Mutations in an antibody Fv modelled against a Neisseriaceae DUF1877 protein

The target was a DUF1877 family protein from Neisseriaceae, or possibly one domain of it. Its site combined the N-terminal loop with nearby helices, strands and loops, and mixed acidic and hydrophobic side chains. All structures and binding effects below are model predictions, not experimental findings.

Target sequence: MGMYAEYRAYDDERLAQLKKMNLDDLYDAFEEENEDDSVPVVDVDKMWDALHFILTGVSASEPIEDDLLSIAIVGDKELIKDSEIFTAYIPADVLPKVVAAMEAVDFPAKIAEKPFSLLHKNDIYPSIWEEDDDDELEEIAEELSEHFENLLEFYRECAANQYNVAISIC

Starting Fv, heavy and light variable domains: VH: EVHLQQSGPELVKPGASVKMSCKTSGYSFRRLAMHWMKQSHGKSLEWIGGIRLNTRSTTYNQKFKVRATLTVGRSSSTAYMDLRSLTSEDSAVYYCVREGLLRGFALNVWGAGTTVTVSS VL: DIVLTQSPGSLTVSLGQRATISCRASESLTYLKSVFLHWYQQKPGQSPKLLIYRASSPPFGIPARFNGSGSGTDFALTINPVEADDVATYFCQQSLGVHATFGGGTKLEIK

The predicted pose of the binder on its target:
Amino acid sequence: MGMYAEYRAYDDERLAQLKKMNLDDLYDAFEEENEDDSVPVVDVDKMWDALHFILTGVSASEPIEDDLLSIAIVGDKELIKDSEIFTAYIPADVLPKVVAAMEAVDFPAKIAEKPFSLLHKNDIYPSIWEEDDDDELEEIAEELSEHFENLLEFYRECAANQYNVAISIC
Amino acid sequence: EVHLQQSGPELVKPGASVKMSCKTSGYSFRRLAMHWMKQSHGKSLEWIGGIRLNTRSTTYNQKFKVRATLTVGRSSSTAYMDLRSLTSEDSAVYYCVREGLLRGFALNVWGAGTTVTVSS
Amino acid sequence: DIVLTQSPGSLTVSLGQRATISCRASESLTYLKSVFLHWYQQKPGQSPKLLIYRASSPPFGIPARFNGSGSGTDFALTINPVEADDVATYFCQQSLGVHATFGGGTKLEIK
């Protein structure tokens, strides 16, 4: 169970349509897109809070205004005002800066600075950081690195094509 | 409308393994998880684990982790649970359940259950 | 794991009366504007059926006499008025944790 974070690419026209939807219509649109693979999507599973904490030093529940690495995980602007779930977006003209900030990150060094005991101490979602099996801890660290790289590659493609990125955590 | 068709009842001896199936119809395997639940007679539900249908990523309840294996056959639209080293405490009804995106990931589509009886 | 404690364990009411079932969580189920507590109805011999999602929202087709409430750690399901078709066991369930957990159940009977 738990909350998954999804990152979806949209041109300006489609983003404007999404902003006008209620939550039920938004999820109907996402289900249709998932059925026909019509929209590029990256999914970081339950790792969004850990990625944010590793990159910025604080939980995703406390977004850092104007921090490009915080924006990379939780977005720049609210997508659906007063939504019952978290929705945000990154404008297309911000993505080149986000890509540059992510490319400057030495992610192995960032993980080393934030051992899983520190994630546990800071109550980082989904609260799996006390695992004592070394093989499972290594698998989680590999998962985090893969999500970072997949998201960076996705943002490179979005920047090159002038797409906006919509974000949902639910 | 998604429908889940579970395999029939199992009568097995202690120490055996059972492999249950859950065939989905009517919908894509995209971005949703299939979950497996145990319900002993007269008791509440226990979550065994979940598998994400698009990635095959699995998560297990620690209680079941060494004895349960969750898999999917995407071409057959079928999820499977292999439960090993059965004891009389494993006699229960086992449900497959899909989460629904629109409902805040509530468990909105349930199979009819597979009854497993472990005879001593 | 998040522990859910339901009360009462069983409840007997007359037709037309109000039934109230409580569910208490060991930690808050409100996170990032969302509530991760759901209610299920299980009639004898049947699989569970989603009754209320996100504490208070009924799926399409659920009668208006079923009402969910609560936030944080304290939740309730109210059935008013109780009808004969409501004889069942009711479970709360949380979806916030990686490990889903259920309340112990409340068996509703009609006198």

Residues are numbered sequentially along each chain, not by an antibody scheme. Each step mutated the best design so far, called the reference, and was compared with it.

Step 1. With light S95Y, the complex was predicted to be less stable. In CDR-L3, the serine had rested against target M1 and formed a backbone hydrogen bond with G2. The mutant could not be placed reliably, so its contacts were unknown, but a tyrosine ring may have been too bulky beside the target's N terminus. The serine was retained.

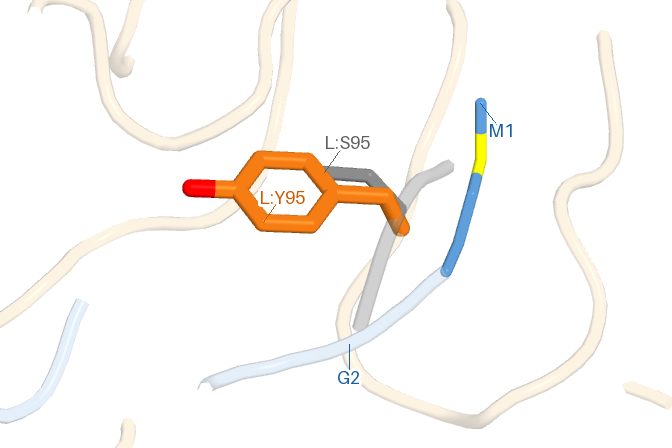
Light S95Y beside target M1 and G2, with the old side chain gray, the new one orange and target residues blue. Throughout, dashed lines are the polar contacts of just the one model drawn; the text follows the consensus of the predictions, so the two can differ.

Step 2. Heavy R52A appeared to lower predicted affinity. This CDR-H2 arginine had lain against target Y4 and formed salt bridges with D43 and D45. Alanine has neither the reach nor the charge for that role, which probably explains the result, although no dependable binding arrangement emerged. The reference was unchanged.

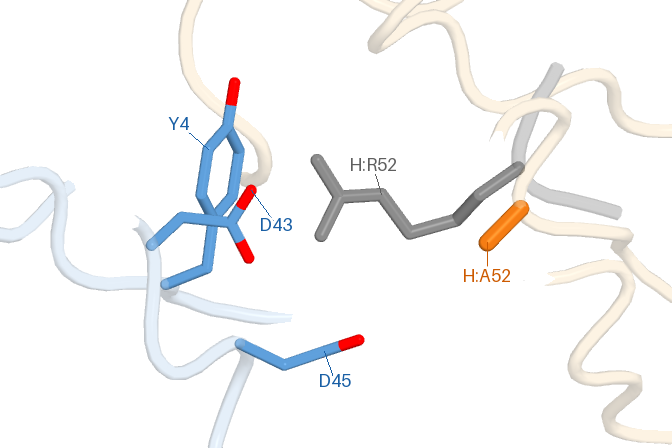
Heavy R52A with target Y4, D43 and D45.

Step 3. For light V98S, the model indicated impaired binding. The CDR-L3 valine had made a backbone hydrogen bond with target M1 while packing against K46 and P126. The mutant's position was uncertain. Serine could in principle keep the backbone bond, so the loss of nonpolar surface was the likelier cause. The mutation was dropped.

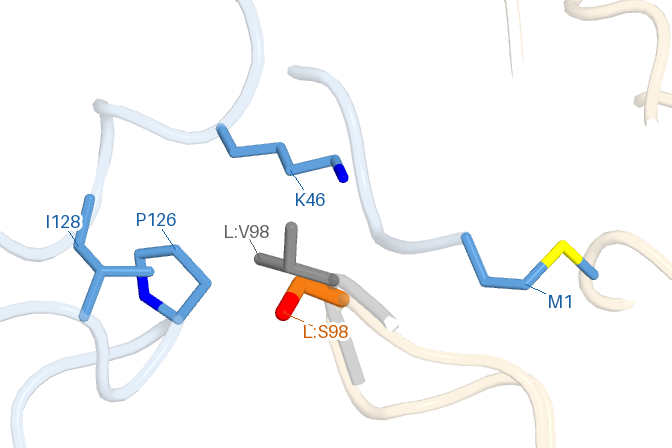
Light V98S with target M1, K46, P126 and I128.

Step 4. Once light S34D was introduced, the computed complex was far less stable. The CDR-L1 serine had hydrogen-bonded to the backbone of target E84. No trustworthy geometry was obtained for the mutant, but aspartate would bring a negative charge close to that glutamate and could not donate a hydrogen bond as a hydroxyl can. The reference stood.

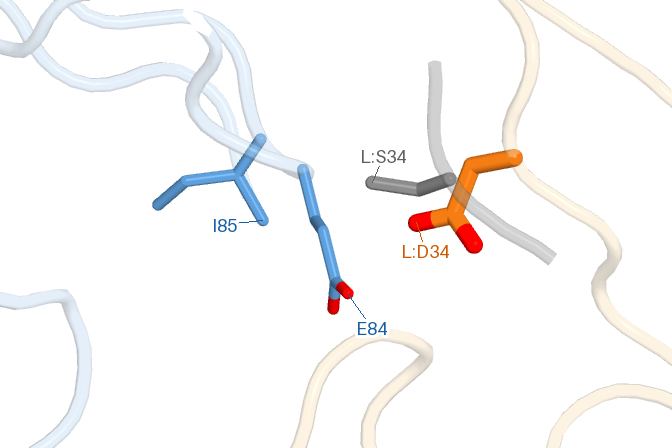
Light S34D with target E84 and I85.

Step 5. Light A100W left predicted affinity lower. The alanine, in CDR-L3, had touched target M1 with only a methyl group available for packing. The tryptophan variant had no well-defined placement, and its large indole may have crowded the methionine. Alanine was kept.

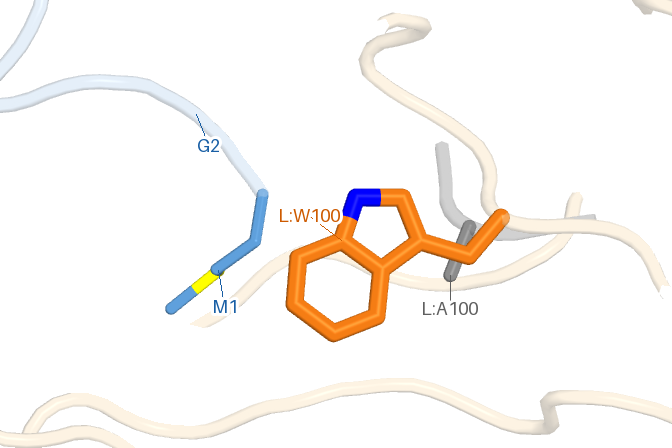
Light A100W with target M1 and G2.

Step 6. The model returned greatly impaired binding for light A100F. Again an aromatic ring replaced the methyl group beside target M1, and again the complex could not be modelled with confidence. Both results suggested little spare room here, though size alone did not explain why phenylalanine fared worse than tryptophan. It too was discarded.

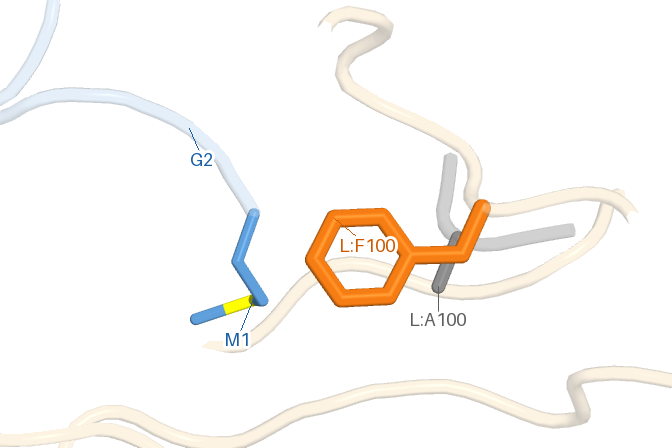
Light A100F with target M1 and G2.

Step 7. Given heavy S57F, the complex was expected to be less stable. The CDR-H2 serine had only grazed target D45, whereas the phenylalanine lay against E143. A nonpolar ring is a poor partner for a carboxylate, so the new contact may have cost more in lost hydration than it returned. The reference did not change.

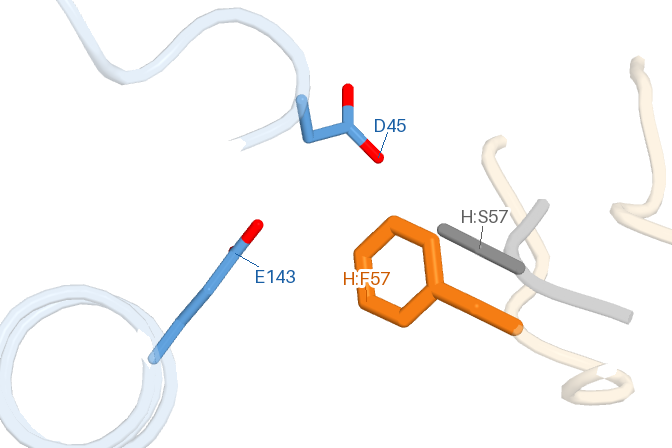
Heavy S57F with target D45 and E143.

Step 8. Heavy F105I appeared to raise predicted affinity. In CDR-H3, the phenylalanine had packed against target Y4 and C170, while the isoleucine made only glancing contact with M1. These contacts did not explain the gain, although a smaller hydrophobic side chain may have let the loop settle more easily. This variant became the reference.

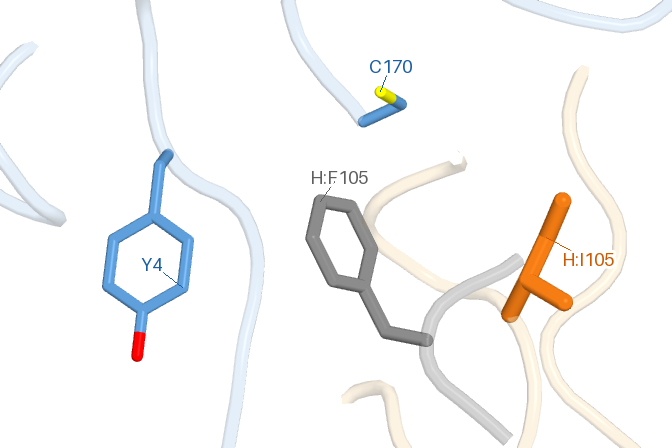
Heavy F105I with target Y4 and C170.

Step 9. For light K33E together with light S95Y, the model gave much weaker binding. The CDR-L1 lysine had formed a salt bridge with target E78, and the serine had met target M1 and G2. The double mutant could not be positioned reliably. Reversing the charge probably turned attraction into repulsion, but S95Y had already been unfavorable alone and the effect of K33E was not isolated. Neither was kept.

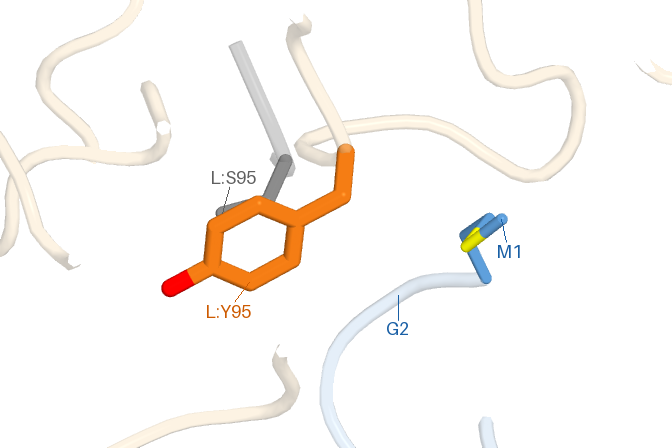
Light S95Y with target M1 and G2.

Step 10. With heavy E99F and light K33N combined, the complex was predicted to be far less stable. Heavy E99, in CDR-H3, had brushed target Y4; the phenylalanine instead packed against M1, and heavy L107 lost its contact with that methionine. Light N33 gave up the salt bridge to target E78 and only skimmed S83 and E84. Either competition for M1 or the missing charge pair could have been responsible. Both mutations were set aside.

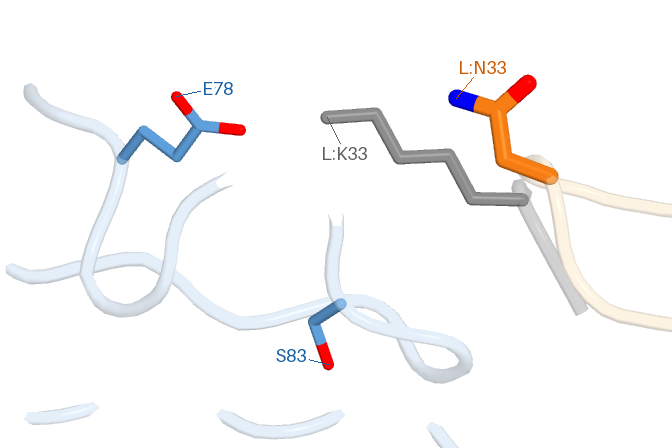
Light K33N with target E78 and S83.

Step 11. Heavy S57T left predicted affinity about where it was. The serine's faint contact with target D45 gave way to no persistent contact at all. Taken with step 7, this suggested a peripheral position that accepted a small polar residue more readily than a large ring. The reference kept its serine.

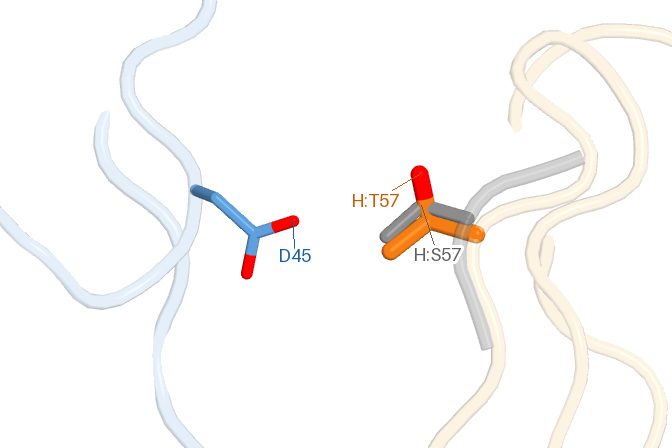
Heavy S57T with target D45.

Step 12. Modelling of light R54N pointed to impaired binding. The CDR-L2 arginine had formed a salt bridge with target E84, whereas the shorter, neutral asparagine held no lasting contact. The bridge between light K33 and target E78 also disappeared. Heavy L102 gained packing against target C170, but this apparently did not offset the lost charge pairs. Arginine was retained.

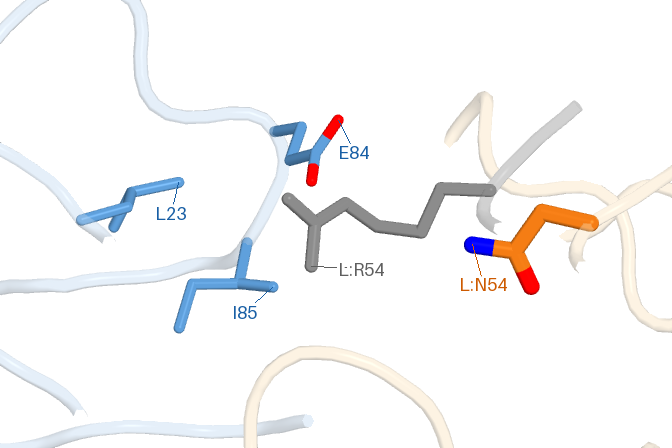
Light R54N with target L23, E84 and I85.

Step 13. When the binder acquired light Y31L, the modelled complex became more stable. In the reference, this CDR-L1 tyrosine had packed against target M3 and W48 and hydrogen-bonded to D49. Leucine gave up the hydrogen bond, kept both packing partners and added target Y125, while neighboring light L32 gained target M3 and F86. A closer hydrophobic fit seemed to outweigh the losses, which included heavy L101 packing against target E31 and the salt bridge from light K33 to target E78. The variant became the reference.

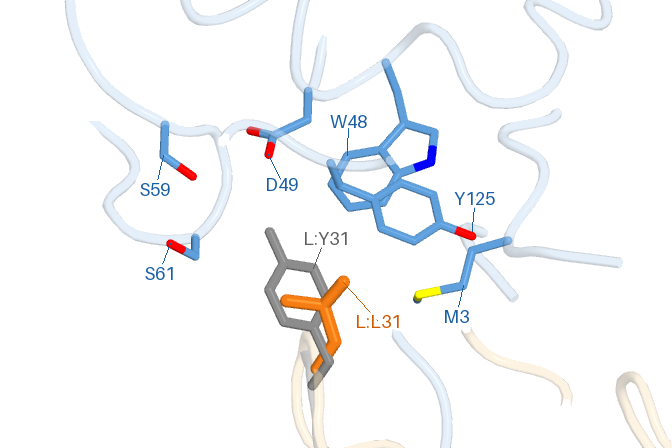
Light Y31L with target M3, W48, D49, S59, S61 and Y125.

Step 14. Heavy L101I with light G97A appeared to leave predicted affinity higher. In CDR-H3, heavy L101 had lightly touched target Y27, F30 and N34, and the isoleucine lightly touched Y27, E31 and N34. In CDR-L3, light residue 97 grazed target M1 and G2 both before and after. Elsewhere, light R54 gained packing against target I85. The direct contacts explained little; both substitutions restrict backbone freedom and may have steadied their loops, but neither was tested alone. Both were carried into the new reference.

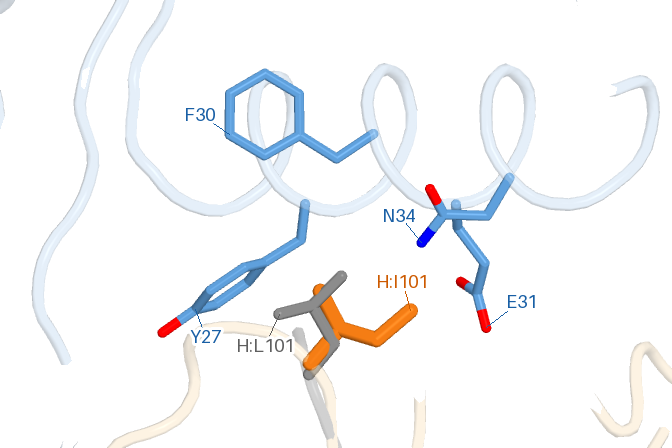
Heavy L101I with target Y27, F30, E31 and N34.

Step 15. The model reported impaired binding for light V98D. Aspartate preserved the backbone hydrogen bond with target M1 and formed a salt bridge with K46, but lost the valine's packing against K46 and P126. As in step 3, nonpolar contact seemed to matter here, and even a complementary charge did not replace it. The reference was retained.

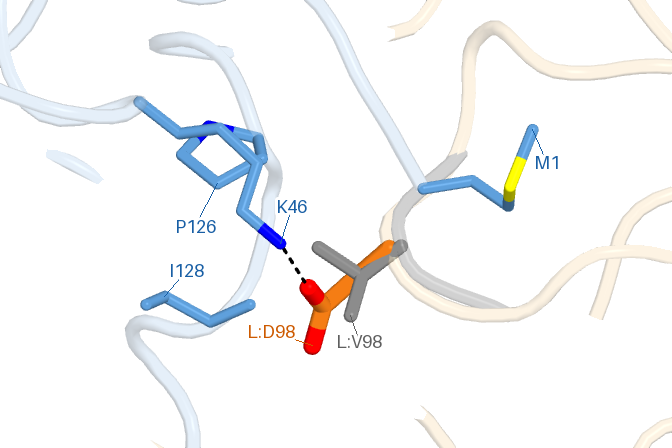
Light V98D with target M1, K46, P126 and I128.

The best design overall came from step 14 and carried heavy L101I and F105I with light Y31L and G97A. It was predicted to bind far better than the starting Fv, and its interface was modelled with confidence. In that model, heavy I105 packed against target M1 and C170, and light K33 again paired with target E78.

Final Fv: VH: EVHLQQSGPELVKPGASVKMSCKTSGYSFRRLAMHWMKQSHGKSLEWIGGIRLNTRSTTYNQKFKVRATLTVGRSSSTAYMDLRSLTSEDSAVYYCVREGILRGIALNVWGAGTTVTVSS VL: DIVLTQSPGSLTVSLGQRATISCRASESLTLLKSVFLHWYQQKPGQSPKLLIYRASSPPFGIPARFNGSGSGTDFALTINPVEADDVATYFCQQSLAVHATFGGGTKLEIK

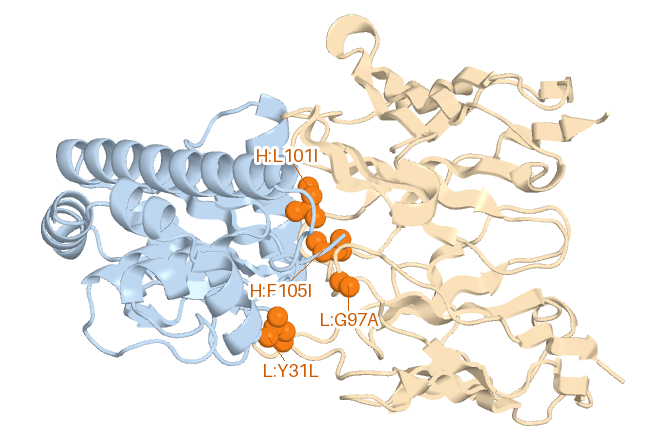
The final complex, with the target pale blue, the binder pale orange and side chains that differ from the start as orange spheres.

The predictions favored a close fit around the target's N terminus. Target M1 was enclosed by heavy H35, I105 and L107 and light S95 and A100, with backbone hydrogen bonds from light S95 and V98 holding target G2 and M1. Small side chains suited light 95 and 100, where aromatic replacements fared poorly. Aliphatic residues were preferred to the original rings at heavy 105 and at light 31, which faced target M3, W48 and Y125, and to polar residues at light 98. Light L32 and heavy L102 supplied further hydrophobic packing, although neither was varied.

Around this core, the predictions favored positive charges facing the target's acids: heavy R52 at D43 and D45, light R54 at E84 and, less certainly, light K33 at E78, which was changed only in combination. Small hydroxyl-bearing residues suited light 34 and heavy 57. The changes to avoid were removing those positive charges, placing an acid beside target E84, adding a large ring at heavy 57 and crowding target M1.